# Side-chain edits in a minibinder against a GFA family protein

The target was a GFA family protein from Alphaproteobacteria.

Target sequence: MSMVSGGCLCGRIRYTATAAPAFTGICHCRDCQRATGSAFGTVVAFPREAVTILGDLRHYQGAGDSGRSITRGFCPNCGSSLTVEVTTTPELLLLAAGTLDDPAVVHPTAEIFCDSAQPWVQLRGERRRFPRQATRR

Starting binder sequence: GISKRIIKNALYFMLEQLGVSDEEEAEEMVEFFVEEYKQRNGDNEEEDEELREELREIAKEFLSQ

Folding the sequences together gives this model.
């Protein structure tokens, strides 16, 4: 039985996740803001083995020559950001909450990189907040 | 539910992404993931304490790098 499903704006990429997520987080880092074109990213971290993806994701790796660990999956036709993964924790796959068919079921329990949050963002609810900044200019 | 293995991977992911170097922050994150585990699997005092110790070991090794 599938727990959740989702996909990109144009429908060419679809996914299902059949296990409970390890966590759901709001990320205020500038990379998440740029990658999503929004004030923050919201990700749901699933066991990779529980996620099935149909369609051809294209990937962007943010690493330089050091073999940086973050890879972002997106739809090359419509641009939707769908996945985040890192090489040091290959058993996790993060799905963008906004690409779920029913995103209202998402209940974020953490906010990370809160020091990078845009000053015009105010979010209701209580979450565990972690201030760490990802990048300085 | 969710397996301890996946929760351990999630802890490592967060420690690495945030660049945690402070023992207090690492302990806060350990407690966060113990709570996430309990919410998915239900409360079991013995199992939850065992997980807490395992997560503390991961955090300790991470901080020693």
């Amino acid at each position: 039985m599938s727990m959740v499903s989702g996909g990109c704006l144009c429908g060419r990429i679809r996914y299902t996740a059949t296990a409970a997520p390890a966590f759901t987080g709001i990320c205020h880092c500038r990379d998440c803001q740029r990658a999503t074109g929004s004030a923050f990213g919201t990700v749901v971290a699933f066991p990779r083995e529980a996620v099935t993806i149909l369609g051809d994701l294209r990937h962007y790796q943010g690493a330089g020559d050091s073999g940086r660990s973050i890879t972002r999956g997106f739809c090359p036709n419509c641009g939707s950001s769908l996945t985040v993964e890192v090489t040091t924790t290959p058993e996790l796959l993060l799905l963008a909450a906004g690409t779920l068919d029913d995103p209202a079921v998402v209940h974020p329990t953490a906010e990370i990189f809160c020091d990078s949050a845009q000053p015009w963002v105010q979010l209701r609810g209580e979450r565990r907040r972690f201030p760490r900044q990802a990048t300085r200019r | 539910g969710i397996s301890k293995r996946i929760i351990k991977n999630a802890l490592y992911f967060m420690l690495e992404q945030l660049g945690v170097s402070d023992e207090e922050e690492a302990e806060e994150m350990v407690e966060f993931f113990v709570e996430e585990y309990k919410q998915r699997n239900g409360d079991n005092e013995e199992e939850d304490e065992e997980l807490r110790e395992e997560l503390r070991e991961i955090a300790k090794e991470f901080l020693s790098q």

All structures and effects on binding described here were computed rather than measured.

## I6E/L18V/R40W

The binder mutant I6E/L18V/R40W came out behind the starting design in the prediction. In helix 1, E6 still met target P47 but brought a negative charge close to target E49, a probable source of repulsion. The shorter V18 kept target I112 and F130 but lost F113 and R132, forming a backbone hydrogen bond with target A134 instead. In helix 2, W40 added contact with target M1, A20 and P21, yet the starting design remained the running best.

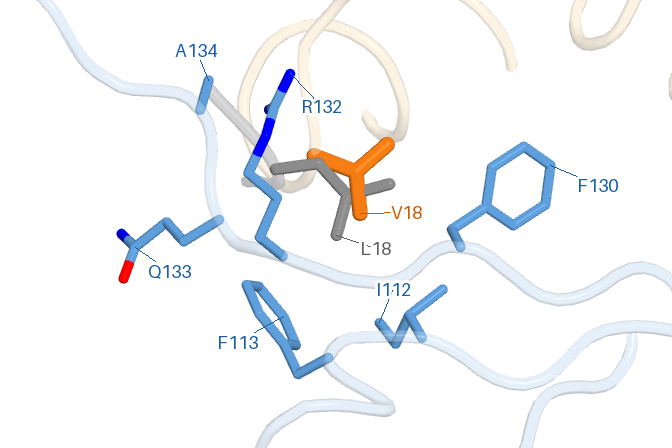
L18V, with the old side chain in gray, the new one in orange, and target residues including I112, F113 and F130 in blue. Only one of the repeated predictions is pictured each time, with dashes for its possible hydrogen bonds; the description keeps to bonds found in a majority of the models.

## G1S/I7K

G1S/I7K was predicted to diminish binding sharply and was dropped. S1, at the binder's N-terminus, made no lasting contact. In helix 1, where isoleucine had only grazed target A22, K7 hydrogen-bonded to that residue's backbone. Meanwhile, binder I2 lost target A22, and binder R40 lost its hydrogen bond to target P21. The added charge may have unsettled this edge of the site, although the edits were not separated.

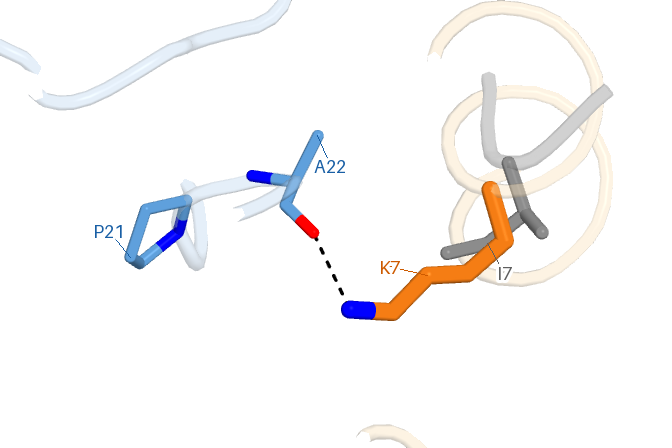
I7K beside target P21 and A22.

## I2F/L18Y

With I2F/L18Y, the modelled interaction became much weaker, and neither edit was kept. In the binder's N-terminal loop, F2 lay against target P47 rather than A22. Y18 touched target F130, P131 and R132 but gave up I112 and F113, suggesting that a large, rigid ring could not settle into the hydrophobic patch as leucine had.

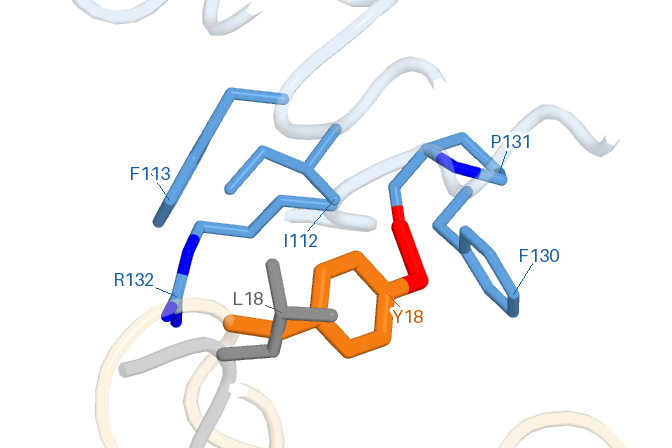
L18Y among target I112, F113, F130, P131 and R132.

## Q17F/V20D/E36Y

Q17F/V20D/E36Y was expected to hurt binding considerably and was set aside. F17, in helix 1, replaced glutamine's marginal contacts with packing against target C27, I70, I112 and F113, and the loop residue D20 hydrogen-bonded to target T135. In helix 2, Y36 exchanged glutamate's hydrogen bond to target T109 for one to the backbone of target P21. Binder R5 and N9 also lost their polar links to target E91. This mixture of gains and losses did not readily explain so large a decline.

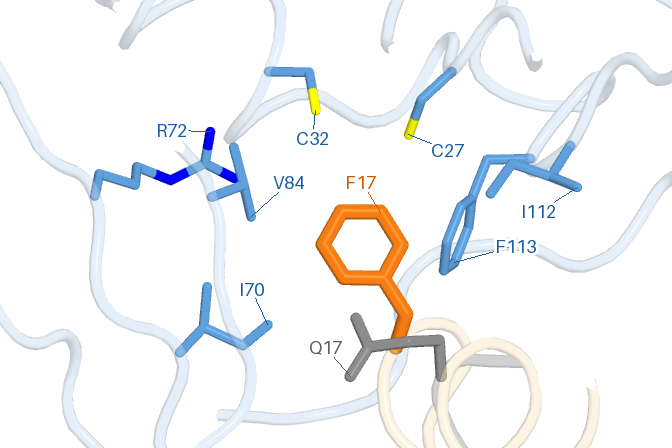
Q17F with target residues including C27, I70, I112 and F113.

## I2F/I6R/F13T

I2F/I6R/F13T fell far behind the running best in the prediction. The mutant could not be placed reliably on the target, so its contacts were unknown. Previously, I2 had touched target A22, I6 had touched target P47, and F13 had reached from helix 1 to target F23, V86, T89, L92 and L94. A small, polar threonine would probably cover that largely hydrophobic surface poorly, though either accompanying edit could have contributed.

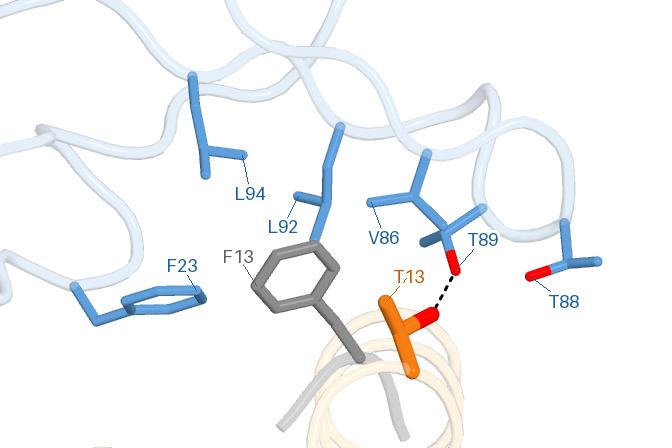
F13T with target residues including F23, V86, L92 and L94.

## E16P/L18I

The modelled interaction weakened greatly with E16P/L18I, which was discarded. P16 touched target R68 but lacked glutamate's hydrogen bond to target T88. Having no backbone amide hydrogen, proline may also have distorted the end of helix 1. I18 retained target I112 and F130 while losing F113 and R132, as valine had, which suggested that shape mattered here as well as hydrophobicity.

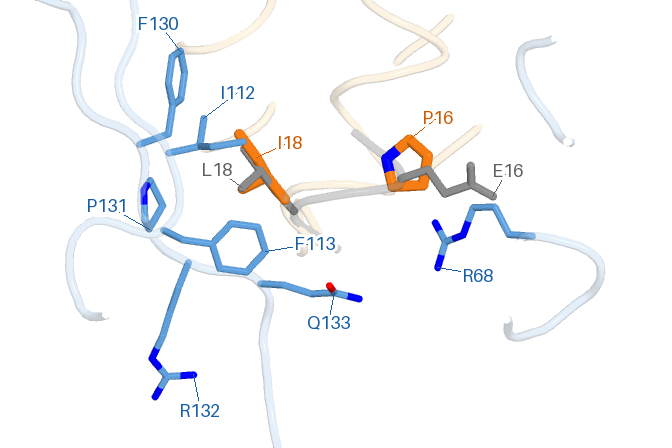
L18I and E16P near target R68, I112, F113, F130 and R132.

## N9A/M14F

N9A/M14F was predicted to boost binding and became the running best. Both edits lay in helix 1. F14 preserved methionine's contacts with target F23 and I112 and extended to A110 and F130, plausibly because its broad ring filled the space between the target's aromatic side chains more completely. A9 gave up a hydrogen bond to target E91 but stayed against E91 and L92, and binder R5 lost its salt bridge to target E91. Better nonpolar packing may have outweighed these polar losses, although neither edit was tested alone.

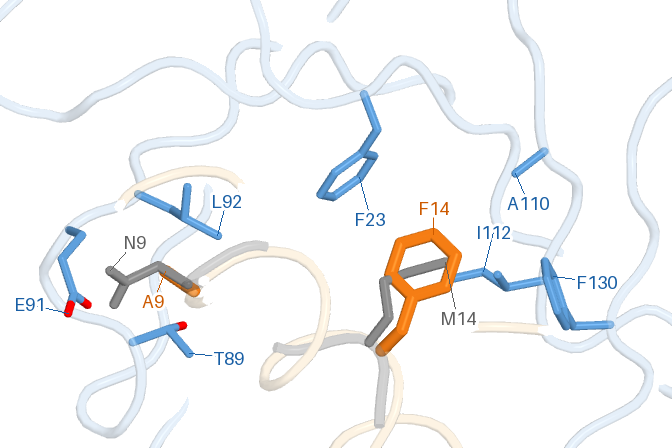
M14F and N9A with target F23, E91, L92, A110, I112 and F130.

## E16Q/Q17I/E36M

E16Q/Q17I/E36M was expected to hurt binding relative to the new running best and was not retained. Near the end of helix 1, Q16 gained a hydrogen bond to target T88, whereas I17 only brushed target F113, against which glutamine had rested. In helix 2, M36 traded the hydrogen bond to target T109 for contact with target F23, which binder F33 then no longer touched. The methionine may therefore have displaced an existing hydrophobic contact while sacrificing a polar one.

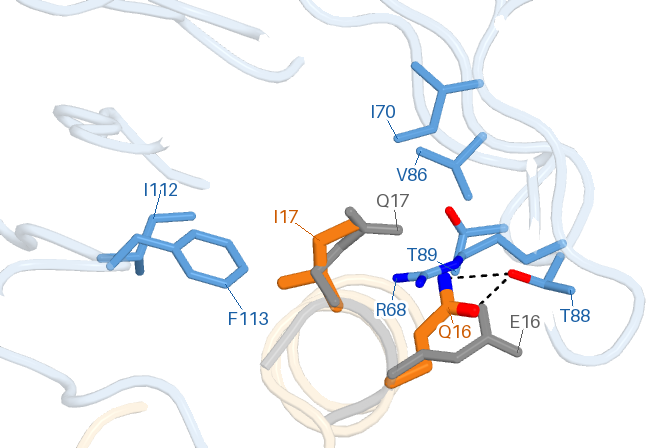
E16Q and Q17I near target R68, I70, T88 and F113.

## I7M/F32Y/R40I

I7M/F32Y/R40I came out ahead in the prediction and was carried forward together with N9A/M14F. The longer, flexible M7 settled against target A22, which isoleucine had scarcely reached. In helix 2, Y32 kept target T109, A110 and R128, exchanged target F130 for F23, and gained a hydrogen bond to T109. A ring bearing a hydroxyl seemed well suited to this partly polar surface. I40 lost arginine's hydrogen bond to the backbone of target P21 but made nonpolar contact with target A20. The individual contributions could not be distinguished.

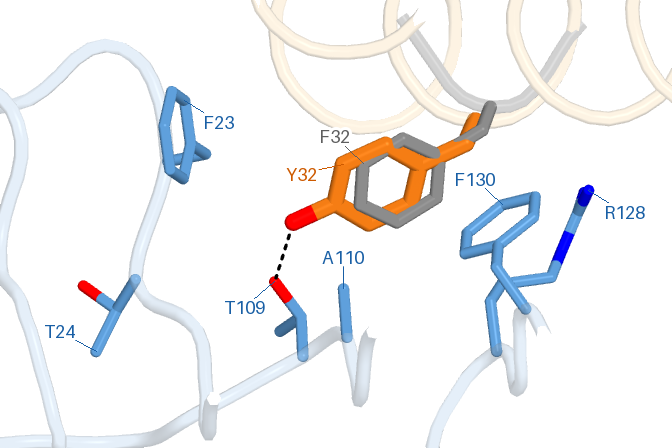
F32Y among target F23, T24, T109, A110, R128 and F130.

## A9R/A10Q

A9R/A10Q was predicted to diminish binding severely, leaving the running best unchanged. No dependable bound arrangement emerged. The alanines had faced the target from helix 1, A9 against target E91 and L92, and A10 against target F23. Long polar side chains probably did not fit where the helix approached so closely, even though arginine might in principle have paired with target E91.

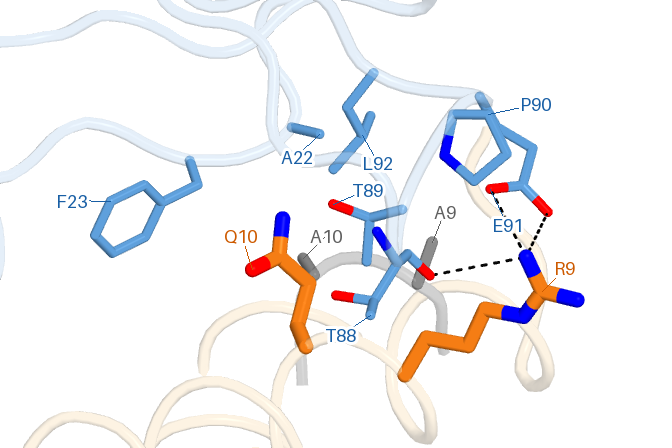
A9R and A10Q with target residues including F23, E91 and L92.

## F14I/E16Q/L18D

F14I/E16Q/L18D gave a far weaker modelled interaction and was rejected. I14 held target F23 and F130 but lost A110 and I112, while D18 lost target I112 and F113. Q16 preserved the hydrogen bond to target T88 but left R68. The likeliest cause was the withdrawal of helix 1 side chains from target I112, compounded by the cost of placing a carboxylate beside a hydrophobic patch.

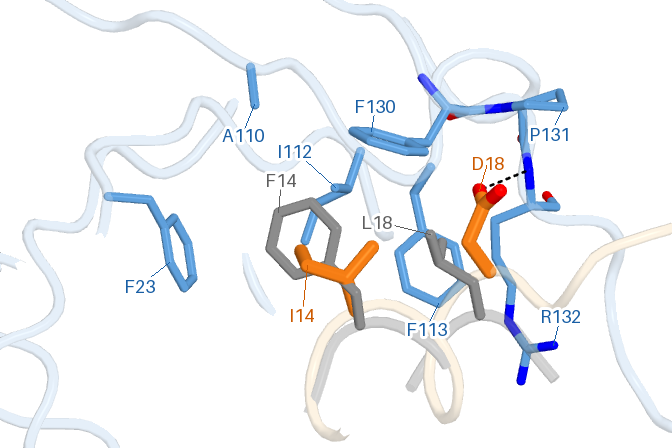
L18D and F14I near target F23, A110, I112, F113 and F130.

## I6F/E25T

I6F/E25T left predicted binding about the same and was not adopted. F6 extended beyond isoleucine's contact with target P47 to E49, E91 and L92. In helix 2, T25 hydrogen-bonded to target Q133, whereas glutamate had only skimmed the target. Binder F13, however, lost target L92, so the larger ring at position 6 may partly have redistributed packing instead of adding to it.

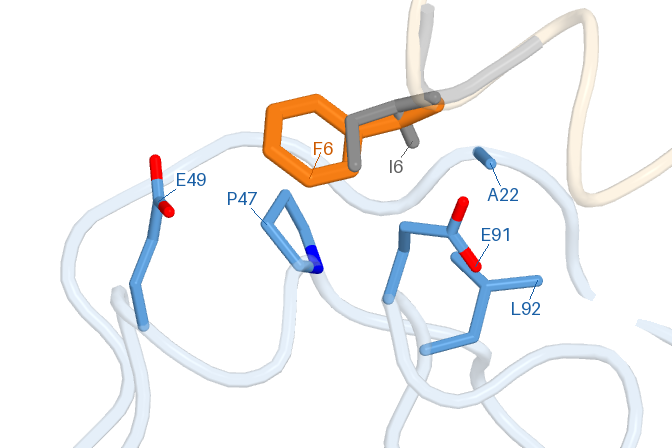
I6F beside target A22, P47, E49, E91 and L92.

## S21K/E24D

S21K/E24D came out roughly level in the prediction, and the running best stood. Neither binder position 21, in a loop, nor position 24, in helix 2, had a persistent contact with the target before or after editing. This probably explained why an added positive charge and a shortened acidic side chain mattered so little.

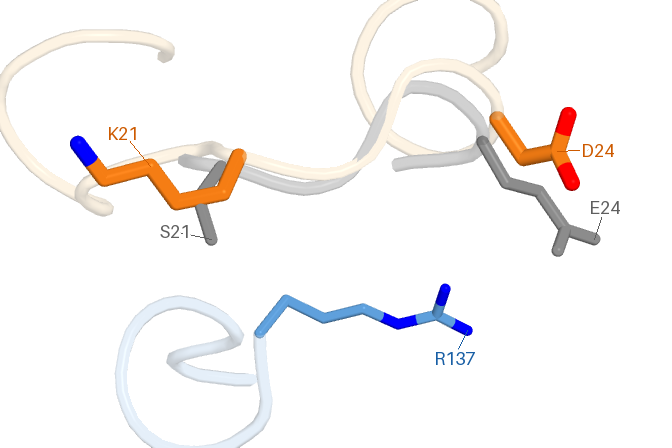
S21K and E24D with target R137.

## G19E/M29I/E53K

G19E/M29I/E53K was expected neither to help nor to hurt appreciably and was not kept. Binder loop position 19 exchanged a glancing contact with target R132 for an equally faint one with R68, forming no salt bridge. In helix 2, I29 lay against target F130 as methionine had, and position 53 in helix 3 remained outside the interface despite its charge reversal.

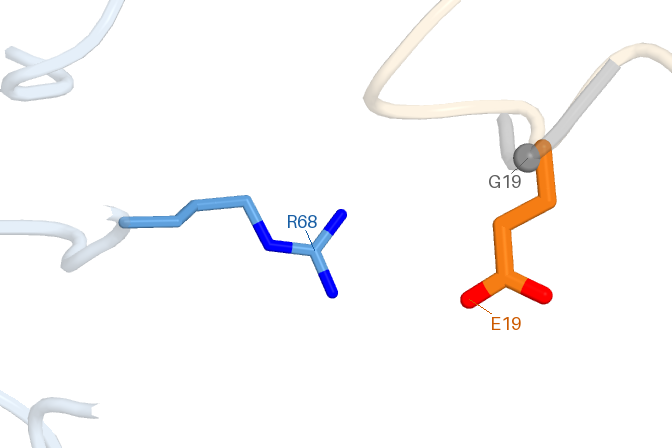
G19E near target R68.

## F13M/E36L

The modelled interaction hardly changed in strength with F13M/E36L, so the running best was retained. M13 covered target F23, V86, L92 and L94, as phenylalanine had, and added T89, suggesting that hydrophobic bulk could serve without a ring. L36 lost the hydrogen bond to target T109 but still touched that residue and reached target F23, while binder Y32 lost its own contact with F23. Opposing effects of the two edits could not be excluded.

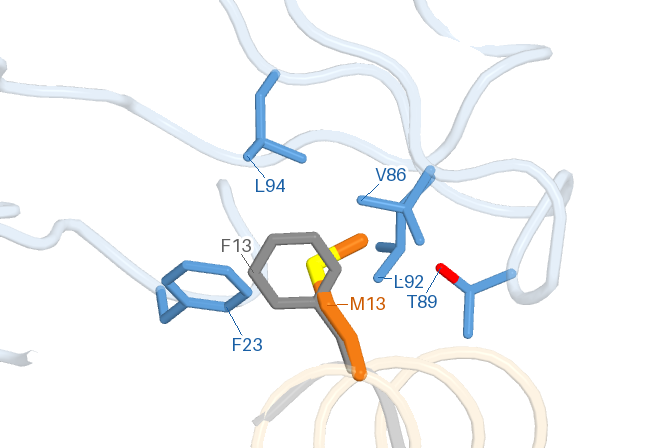
F13M among target F23, V86, T89, L92 and L94.

## D22S/M29I

D22S/M29I made no clear difference to predicted binding and was not carried forward. Binder loop position 22 had no stable target partner as either aspartate or serine. I29 again reproduced methionine's contact with target F130, supporting the inference that either nonpolar side chain sufficed there.

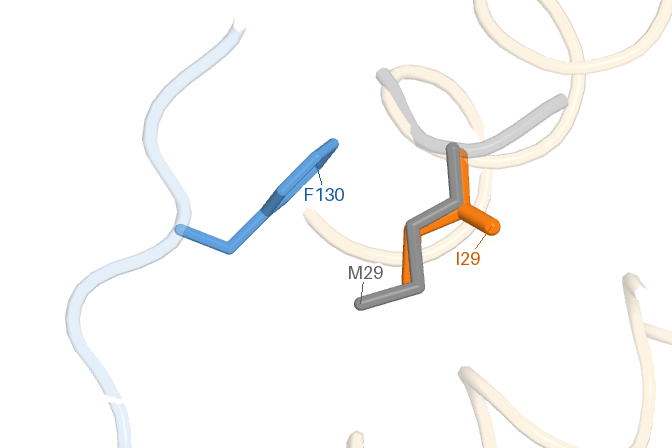
M29I beside target F130.

## I6L/M7R/Y32E

I6L/M7R/Y32E came out far behind in the prediction and was discarded. Its position on the target was too uncertain for contacts to be assigned. I6L was a conservative change next to target P47, but M7R introduced a charge where methionine had met target A22, and Y32E removed the ring that had touched target F23, T109, A110 and R128. The two charged replacements seemed the more probable causes.

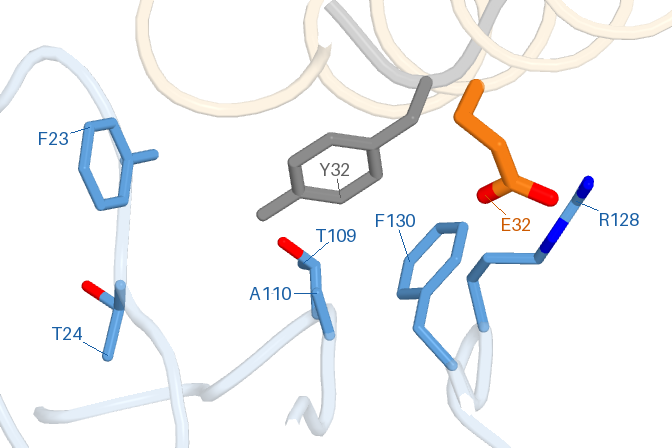
Y32E with target residues including F23, T109, A110 and R128.

## R5T/M7I/F14M

R5T/M7I/F14M was predicted to diminish binding and did not replace the running best. T5, in helix 1, lost arginine's salt bridge to target E49. The other edits restored starting residues: I7 again scarcely reached target A22, and M14 kept target F23 and I112 but lost A110 and F130. This was consistent with a benefit from M7 and F14, although the missing salt bridge offered another explanation.

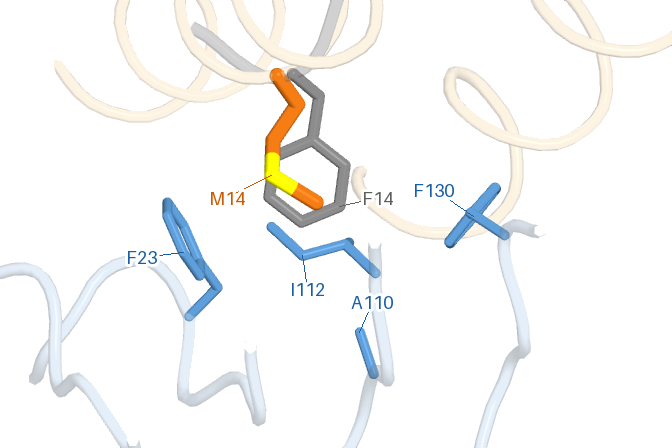
F14M among target F23, A110, I112 and F130.

## I7M/N9A/M14F/F32Y/R40I

The best design overall combined N9A/M14F with I7M/F32Y/R40I. It came out far ahead of the starting design in the prediction, and its interface was modelled with confidence.

Final binder sequence: GISKRIMKAALYFFLEQLGVSDEEEAEEMVEYFVEEYKQINGDNEEEDEELREELREIAKEFLSQ

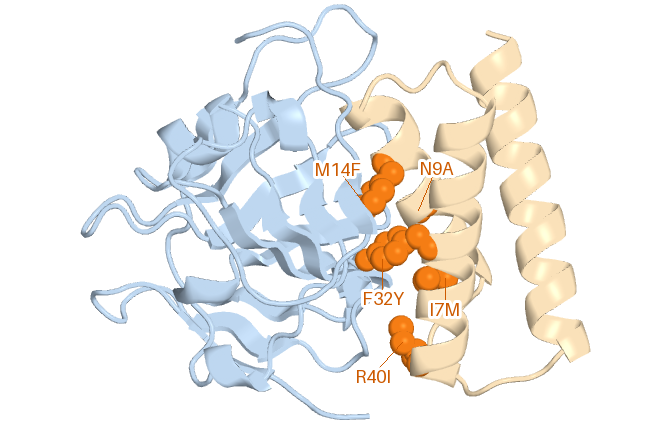
The final complex, with the target in pale blue, the binder in pale orange, and the side chains that differ from the start as orange spheres.

The predictions favored a hydrophobic face on helix 1, covering the target surface around F23, L92, I112 and F130. This meant phenylalanine or methionine at binder position 13, phenylalanine at 14 and leucine at 18, with small alanines at 9 and 10. Nonpolar residues at 6 and 7 met target P47 and A22, with methionine preferred at 7. On helix 2, the predictions favored tyrosine at 32, methionine or isoleucine at 29, and isoleucine at 40, alongside the unedited F33 against target F23. Polar contacts bordered this core, linking binder R5 to target E49, binder E16 to target T88, and binder Y32 and E36 to target T109, although leucine was tolerated at 36 in one mutant.

Because every mutant combined edits, these preferences remained inferences. The predictions argued against charged residues at binder positions 6, 7 and 32, long polar side chains at 9 and 10, a small polar residue at 13, and proline at 16. They also favored leaving L18 intact, since every replacement lost contact with target F113 and belonged to a mutant with weaker predicted binding.